Reshaping an antibody interface on a cupin type-2 domain-containing protein

A loop aspartate stands out on a mostly uncharged patch of the target, a cupin type-2 domain-containing protein. The starting antibody Fv hydrogen bonds to it and spreads over nearby loops rich in glycine, proline and histidine. All structures and outcomes here are computed rather than measured, with each effect drawn from a comparison of predicted interfaces.

Target sequence: MTEPKIFAHAGQGAWTLTPDGNRRRVLLSTDELMMVEFGFDKGGVGALHSHPHVQASYVAEGRFEVTIDGRTEIVETGGSFIVPSGLVHGVKALEAGRLVDSFTPHRADFLA

Starting Fv: VH: EVQLVQSGAEVKKPGESLKISCKGSGYTFTDDLIGWVRQMPGKGLEWMGIISPLLLKARYSPSFQGQVTISADKSITTAYLQWSSLKASDTAMYYCARDKTSDEMQAYDLWGQGTLVTVSS VL: DIVMTQTPLSSPVTLGQPASISCRSSQSLDLVSDKIFLSWLQQRPGQPPRLLIYEASNRFSGVPDRFSGSGAGTDFTLKISRVEAEDVGVYYCMQELATPHTFGGGTKVEIK

Predicted structure:
Amino acid sequence: MTEPKIFAHAGQGAWTLTPDGNRRRVLLSTDELMMVEFGFDKGGVGALHSHPHVQASYVAEGRFEVTIDGRTEIVETGGSFIVPSGLVHGVKALEAGRLVDSFTPHRADFLA
Amino acid sequence: EVQLVQSGAEVKKPGESLKISCKGSGYTFTDDLIGWVRQMPGKGLEWMGIISPLLLKARYSPSFQGQVTISADKSITTAYLQWSSLKASDTAMYYCARDKTSDEMQAYDLWGQGTLVTVSS
Amino acid sequence: DIVMTQTPLSSPVTLGQPASISCRSSQSLDLVSDKIFLSWLQQRPGQPPRLLIYEASNRFSGVPDRFSGSGAGTDFTLKISRVEAEDVGVYYCMQELATPHTFGGGTKVEIK
Repeated sequence: MTEPKIFAHAGQGAWTLTPDGNRRRVLLSTDELMMVEFGFDKGGVGALHSHPHVQASYVAEGRFEVTIDGRTEIVETGGSFIVPSGLVHGVKALEAGRLVDSFTPHRADFLA
Repeated sequence: EVQLVQSGAEVKKPGESLKISCKGSGYTFTDDLIGWVRQMPGKGLEWMGIISPLLLKARYSPSFQGQVTISADKSITTAYLQWSSLKASDTAMYYCARDKTSDEMQAYDLWGQGTLVTVSS
Repeated sequence: DIVMTQTPLSSPVTLGQPASISCRSSQSLDLVSDKIFLSWLQQRPGQPPRLLIYEASNRFSGVPDRFSGSGAGTDFTLKISRVEAEDVGVYYCMQELATPHTFGGGTKVEIK
């Protein structure tokens, strides 16, 4: 396991600015599974998009308006949602917040 | 050259099975999804379903669920549409199309040439 | 299912004159107010469909600038500023906000 990191401690890792003005950092990754933290200011938008990866998301902090496959629900701290492969989804941060997203397989585009 | 190339026209009888193909080339096949679209003679476009070649998971329109099988073989960059028992009402043109899933664009931006399936006694 | 309703069914147009095609969705397509997954396709006689406009108003590469898309919410329009002989065919709107992805019924553009 000398190549893949298996522990990520609080405050470690550099933030990458996303195109929509939010922040992300890859916490852990193997080929099969990736965990990513996203940070949002109040009113921040994760634009509607899709990807072939399955995404499971946990609201670590905040209130999010979550749209998946044309349905919208509010998910708060401690809540979660899952996006099956290929479904269009997006989020709007109703408060400053953080999502912890897991992807299977890993998002190779986040490692470049 | 970025393209989707479909298998050739088919003439079949009711009750026969059929598997038609859609081969992608010139791009990373697992980056995007492949949708299948039916066009009956003289009619509009109908979305049949879509597959993720990365996860080999298909999703179907309710109208086609249980009627067809959508599959892919990513090692040869090919998606498939399959019937176990054709009906005369399956006579149509069938298109595959790439559903592009990049941050810059989300659309069916690349279409195969179509496969004409004729089912008659 | 999101129902897409196109009007008119047929649009006979004098060569060099404008054409306008309307598409209405059964629910709003701009839920997050960020991206609108509404596309316009052209199908010339005997040919497969091709993408003209994506995300309601973006012209796809290689599409002449006489084609333009507009709209938001539930109402969308494709305009051809000066119809040419090569524009004869059937035009479809489609949405990708929700599965099943759905098409409008088509609008036949023809020279009168």

Numbering runs sequentially along each chain, not by an antibody scheme. Each round begins from the parent, meaning the best design so far.

Round 1 puts arginine in place of heavy-chain Ser52, valine in place of heavy-chain Gln106, proline in place of light-chain Leu31 and alanine in place of light-chain Thr99. The serine, glutamine and threonine hydrogen bond to target Ser85, Ser50 and Asp69 respectively, and the leucine rests on target Gly70. The modelled interface deteriorates sharply. No reliable pose emerges; removing several polar anchors at once is a plausible cause.

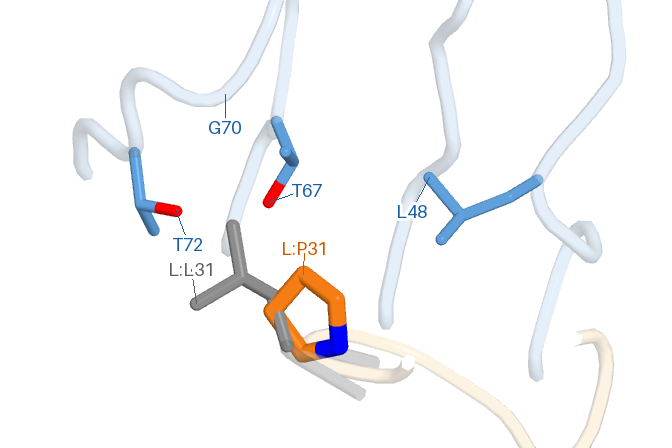
Proline (orange) in place of light-chain Leu31 (gray), with target Leu48, Thr67 and Gly70 (blue). In every panel, a dashed line is a polar contact in that particular model; some don't hold up in repeat predictions, and the text doesn't count them.

Round 2 tries tyrosine in place of both heavy-chain Leu33, which lies against target Gly86, and light-chain Glu96, which grazes target Val88. The modelled interface deteriorates. The new rings cannot be placed with confidence, but one or both may be too bulky.

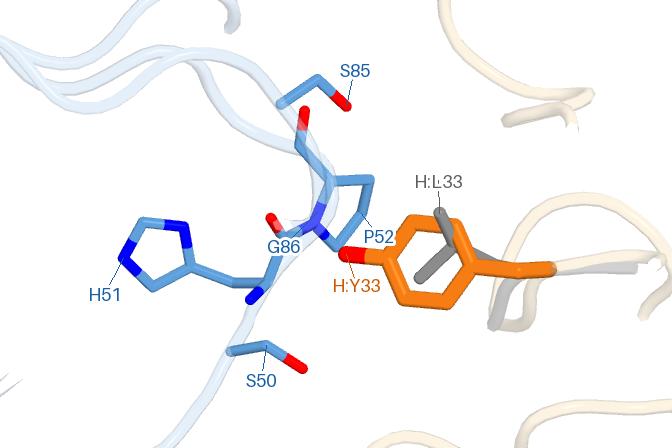
Tyrosine in place of heavy-chain Leu33, with target Pro52, Ser85 and Gly86.

In round 3, leucine stands in place of heavy-chain Ser52, the partner of target Ser85, and methionine in place of light-chain Glu96, beside target Val88. A large deterioration of the modelled interface follows. The geometry is uncertain, though leucine cannot supply serine's hydrogen bond, which may contribute.

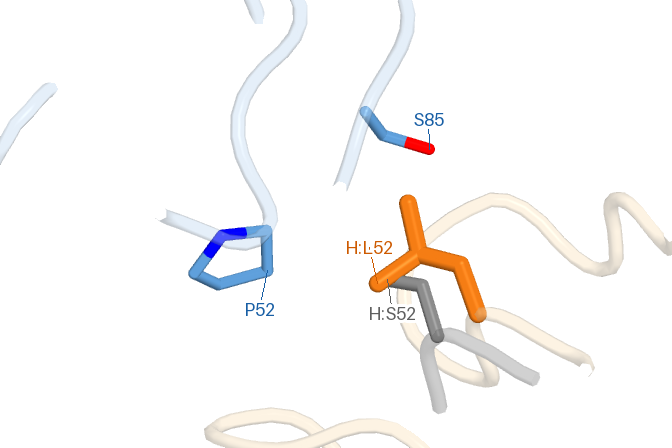
Leucine in place of heavy-chain Ser52, with target Pro52 and Ser85.

Round 4 brings asparagine in place of heavy-chain Leu54, which covers target Pro52, His53 and Pro105, and valine in place of light-chain Leu97, which meets target Gly70. Here the modelled interface deteriorates. There are no dependable contacts to read, but a polar amide probably suits proline rings poorly, and valine has less reach than leucine.

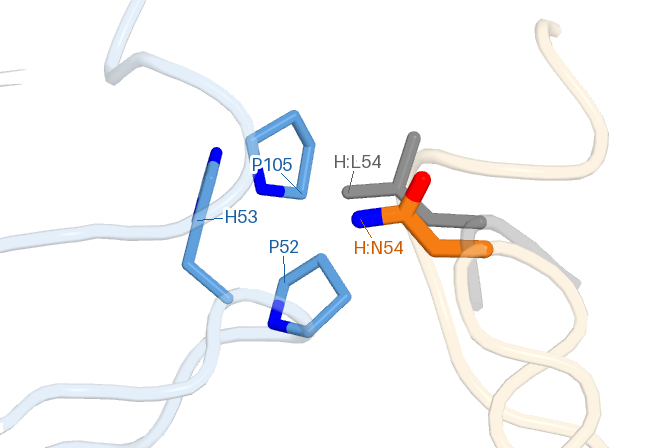
Asparagine in place of heavy-chain Leu54, with target Pro52, His53 and Pro105.

Round 5 has phenylalanine in place of heavy-chain Asp31, which brushes target Pro52, and valine in place of heavy-chain Leu54, on the same proline patch. The modelled interface deteriorates badly. With the docking unresolved, one can only suspect that valine falls short or phenylalanine crowds the patch.

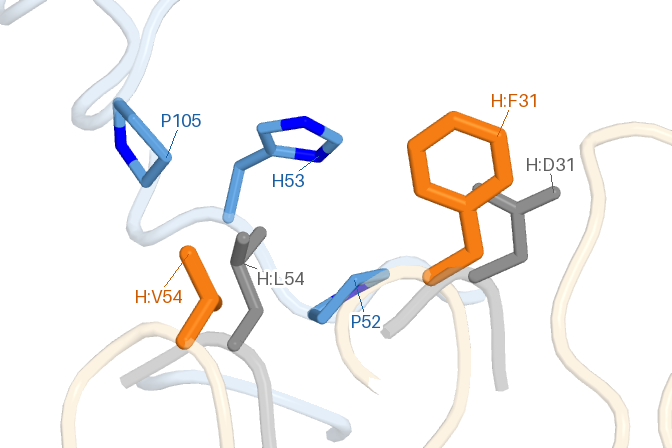
Valine in place of heavy-chain Leu54 and phenylalanine in place of heavy-chain Asp31, with target Pro52, His53 and Pro105.

Round 6 makes three heavy-chain replacements: threonine in place of Ser52, valine in place of Leu54 and aspartate in place of Leu55. Together the old residues touch target Ser85, Pro52, His53, Val54 and Pro105. Lysine also goes in place of light-chain Leu97, over target Gly70. Overall, the modelled interface deteriorates. No clear arrangement is predicted, and putting charges where leucines lay against the target may be costly.

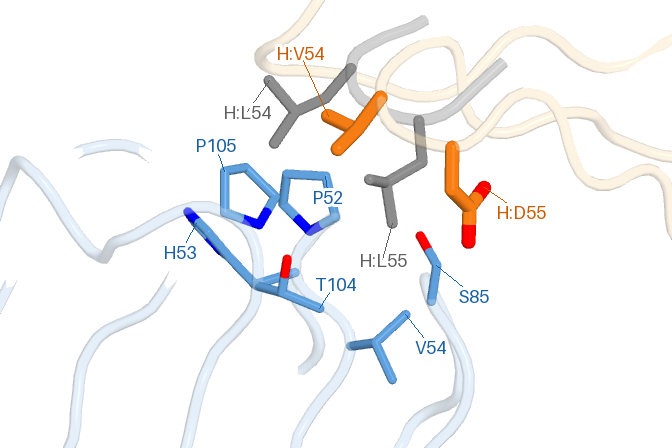
Aspartate in place of heavy-chain Leu55 and valine in place of heavy-chain Leu54, with target Pro52, His53, Val54 and Pro105.

Round 7 puts glutamine in place of heavy-chain Leu33, which sits on target Gly86, and tryptophan in place of heavy-chain Asp103, which has no lasting target contact. The modelled interface improves, and both replacements enter the parent, until now the starting Fv. Tryptophan lies across target Pro19, Asp20 and Ala47, while glutamine only skims Gly86. The added ring surface could explain the gain, as could removing an acid near target Asp20, but neither replacement is tested alone.

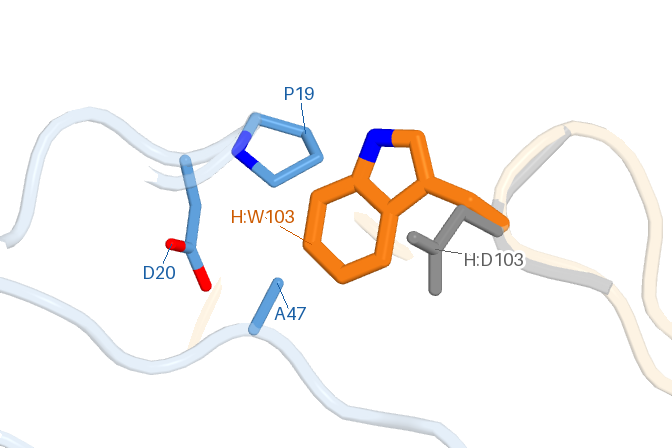
Tryptophan in place of heavy-chain Asp103, with target Pro19, Asp20 and Ala47.

Round 8 sets glutamate in place of heavy-chain Leu55, now touching target Pro105, and lysine in place of heavy-chain Arg59, which hydrogen bonds to the target's Ser85 backbone and leans on its Leu87. It adds tryptophan in place of light-chain Phe37, against target Leu48, His49 and Val88, and asparagine in place of light-chain Leu97, against target Gly70. The modelled interface deteriorates steeply. No trustworthy pose remains, perhaps because so many established contacts are disturbed together.

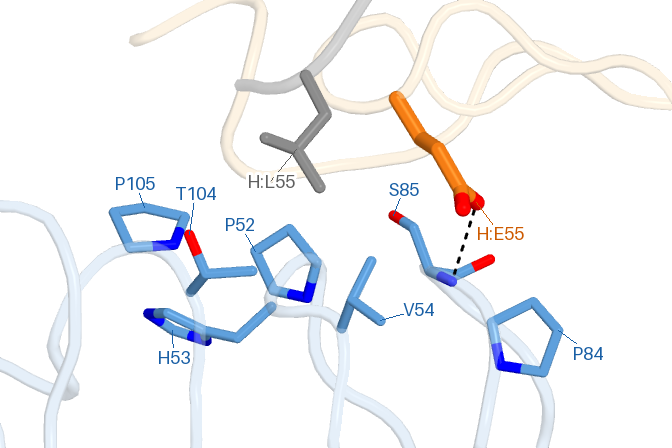
Glutamate in place of heavy-chain Leu55, with target His53, Val54 and Pro105.

Round 9 has isoleucine in place of light-chain Val32, which contacts target Leu48, Thr67, Gly90 and Val91, and arginine in place of light-chain Lys35, which just reaches target Ala47 and Leu48. The modelled interface improves, so this becomes the parent. Isoleucine trades target Thr67 for Val45, and arginine hydrogen bonds to the target's Leu48 backbone. Fuller nonpolar packing and a longer hydrogen bond donor may both help.

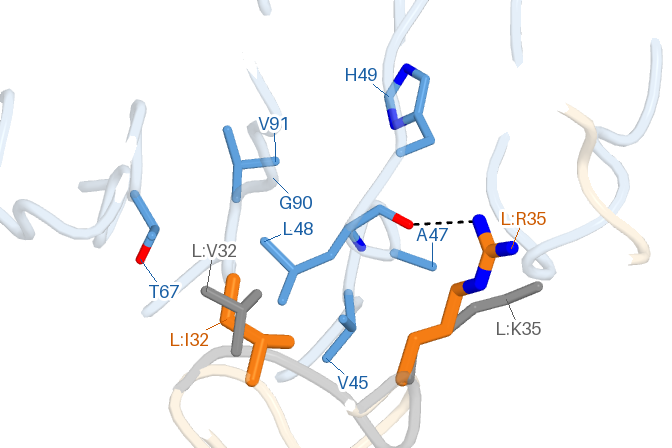
Isoleucine in place of light-chain Val32 and arginine in place of light-chain Lys35, with target Val45, Leu48, Gly90 and Val91.

Round 10 tries phenylalanine in place of light-chain Arg35, the donor to target Leu48, and isoleucine in place of light-chain Glu96, at the edge of target Val88. The modelled interface deteriorates greatly. Each new residue merely grazes the old partner. Heavy-chain Gln106 also loses its bond to target Ser50, heavy-chain Trp103 leaves target Asp20, and light-chain Phe37 leaves target His49. Losing the backbone bond may loosen the wider fit.

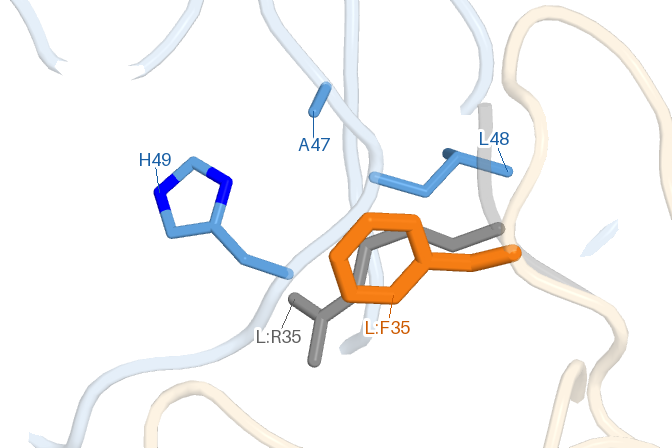
Phenylalanine in place of light-chain Arg35, with target Ala47, Leu48 and His49.

In round 11, methionine goes in place of heavy-chain Thr101 and serine in place of light-chain Glu96, residues in faint contact with target Ser50 and Val88 respectively. The modelled interface is essentially unchanged, and the parent stays. Methionine extends along target Ser50, His51 and Pro52, heavy-chain Met105 gains target His49, and light-chain Leu31 gains target Thr67. These gains may be offset, since heavy-chain Gln106 loses its bond to target Ser50 and light-chain Phe37 loses target His49.

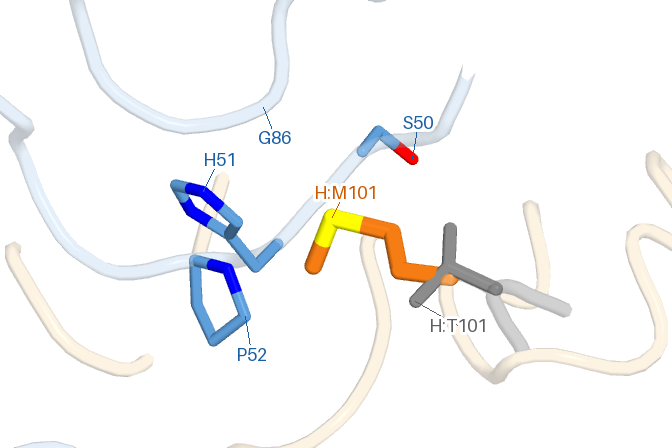
Methionine in place of heavy-chain Thr101, with target Ser50, His51 and Pro52.

Round 12 uses histidine in place of heavy-chain Ser52, bonded to target Ser85, and glycine in place of light-chain Glu96, near target Val88. The modelled interface holds about level, and neither replacement is kept. Histidine gives up the bond but settles against target Pro52, while contacts elsewhere with target Asp20 and His49 lapse. The new packing apparently compensates, so the serine's bond seems replaceable.

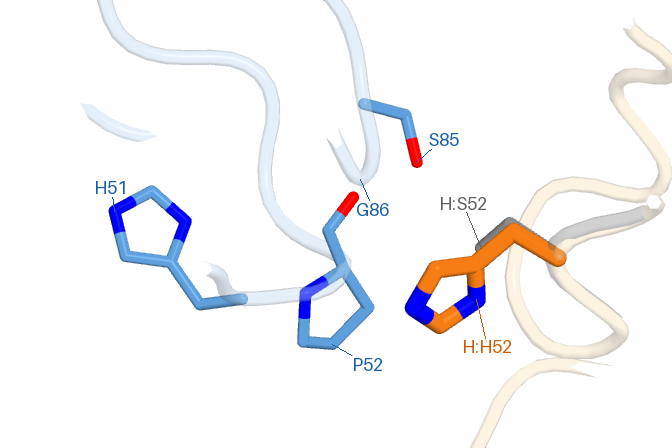
Histidine in place of heavy-chain Ser52, with target Pro52 and Ser85.

Round 13 puts glutamate in place of light-chain Asp34, which touches target Ala47, and aspartate in place of light-chain Thr99, which bonds to target Asp69 through backbone and side chain. The modelled interface deteriorates severely. Glutamate finds no stable partner, and heavy-chain Ser52 loses its bond to target Ser85. The new aspartate keeps the backbone bond but brings negative charge next to target Asp69, making repulsion a likely contributor.

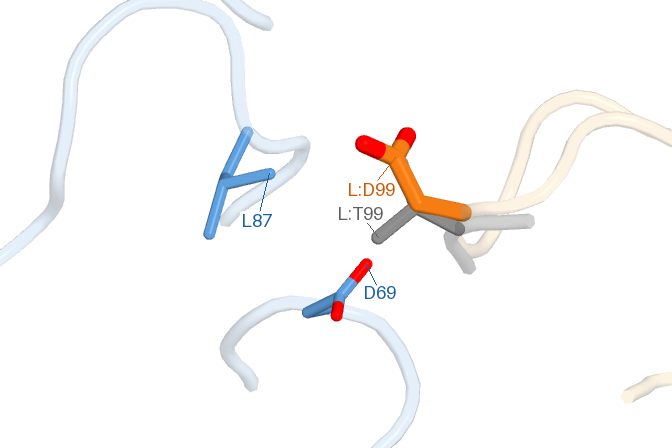
Aspartate in place of light-chain Thr99, with target Asp69 and Leu87.

Round 14 brings leucine in place of heavy-chain Trp103, which spans target Pro19, Asp20, Ala47 and His49, and asparagine in place of light-chain Leu97, on target Gly70. With this pair the modelled interface deteriorates. Leucine retains only Pro19 and His49, and asparagine hardly reaches target Asp69, Gly70 and Val88. Thinner packing at either site could be responsible.

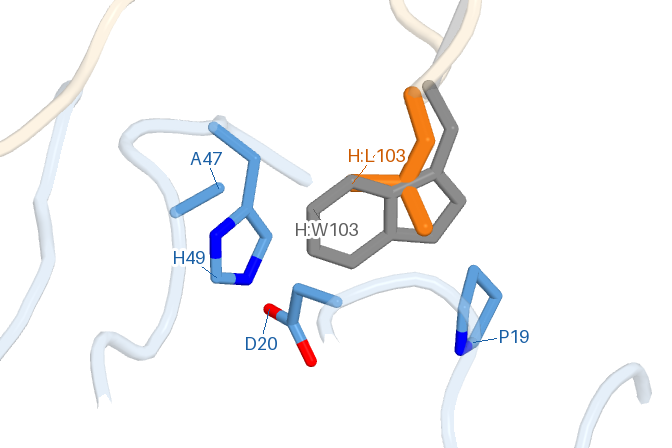
Leucine in place of heavy-chain Trp103, with target Pro19, Asp20, Ala47 and His49.

Round 15 restores leucine in place of heavy-chain Gln33, which skims target Ser85 and Gly86, and lysine in place of light-chain Arg35, bonded to target Leu48. The modelled interface deteriorates. Leucine regains its seat on Gly86, but lysine misses the backbone bond. At least one of the parent's two residues therefore matters, and the contacts suggest the arginine.

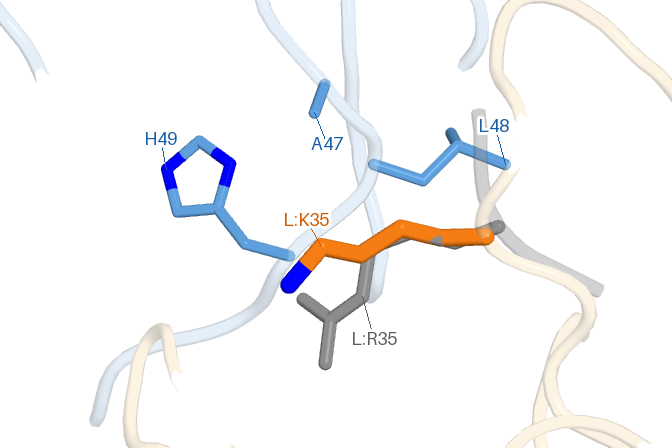
Lysine in place of light-chain Arg35, with target Ala47, Leu48 and His49.

Round 16 again puts methionine in place of heavy-chain Thr101 and serine in place of light-chain Glu96, which graze target Ser50 and Val88. It adds glutamate in place of heavy-chain Trp103, on the patch around target Pro19, and proline in place of light-chain Leu31, on target Gly70. The modelled interface improves, and all four are kept.

Methionine lines target Ser50, His51 and Pro52, and proline nestles against target Leu48 and Thr67. Heavy-chain Gln106 and light-chain Asp34 gain hydrogen bonds to the target backbone at Ser50 and Leu48 respectively. Glutamate scarcely meets target Pro19, heavy-chain Leu55 leaves target Pro105, and light-chain Phe37 leaves target His49. Since the methionine and serine pair was neutral in round 11, the gain seems to need proline, glutamate or both. Proline may stiffen its loop in a useful shape, which would suggest that round 1 suffered from its other replacements.

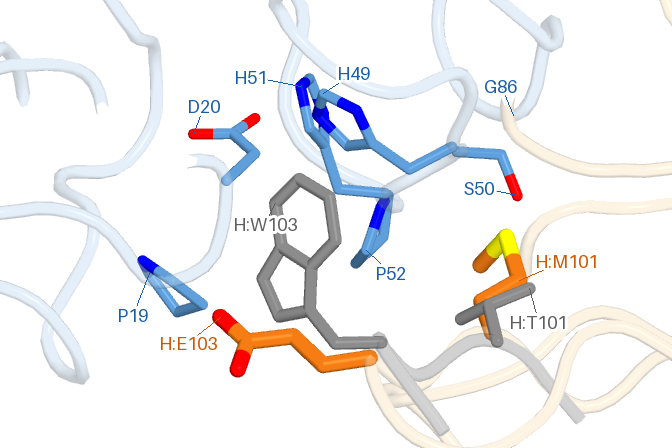
Glutamate in place of heavy-chain Trp103 and methionine in place of heavy-chain Thr101, with target Pro19, Ser50, His51 and Pro52.

The round 16 design is the best overall. Its modelled interface improves greatly on the start, though the prediction is only moderately confident. It carries heavy-chain Gln33, Met101 and Glu103, and light-chain Pro31, Ile32, Arg35 and Ser96.

Final Fv: VH: EVQLVQSGAEVKKPGESLKISCKGSGYTFTDDQIGWVRQMPGKGLEWMGIISPLLLKARYSPSFQGQVTISADKSITTAYLQWSSLKASDTAMYYCARDKMSEEMQAYDLWGQGTLVTVSS VL: DIVMTQTPLSSPVTLGQPASISCRSSQSLDPISDRIFLSWLQQRPGQPPRLLIYEASNRFSGVPDRFSGSGAGTDFTLKISRVEAEDVGVYYCMQSLATPHTFGGGTKVEIK

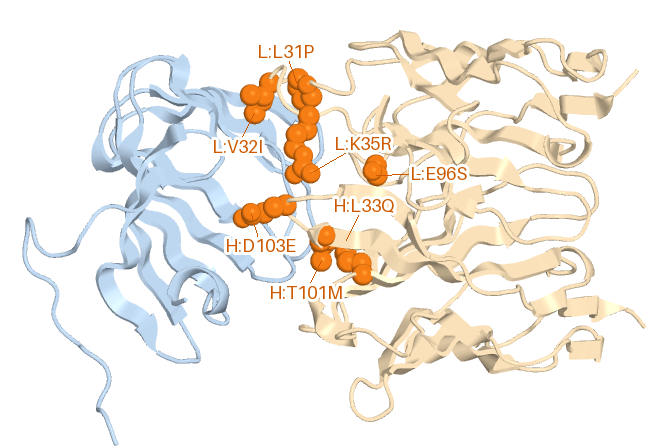
The whole final complex, with the target pale blue, the binder pale orange and side chains that differ from the start as orange spheres.

The predictions favor surrounding target Leu48 with nonpolar side chains, here light-chain Pro31, Ile32 and Phe37, while light-chain Arg35 and Asp34 bond to its backbone. Along target Ser50 to Pro52, they favor the amide of heavy-chain Gln106 alongside the hydrocarbon surfaces of heavy-chain Met101 and Leu54. Target Asp69 and Gly70 suit a neutral hydroxyl at light-chain 99 and leucine at light-chain 97, and target Ser85 is held by polar heavy-chain Ser52 and Arg59. Heavy-chain 103 need not stay aromatic.

With the caution that every replacement came in company, the predictions argue against an acid facing target Asp69, against losing the arginine's bond to target Leu48, and against shorter or polar residues at heavy-chain 54 and light-chain 97. Acids at heavy-chain 55 and bulky hydrophobic residues at light-chain 96 also appear only in designs whose modelled interface deteriorates.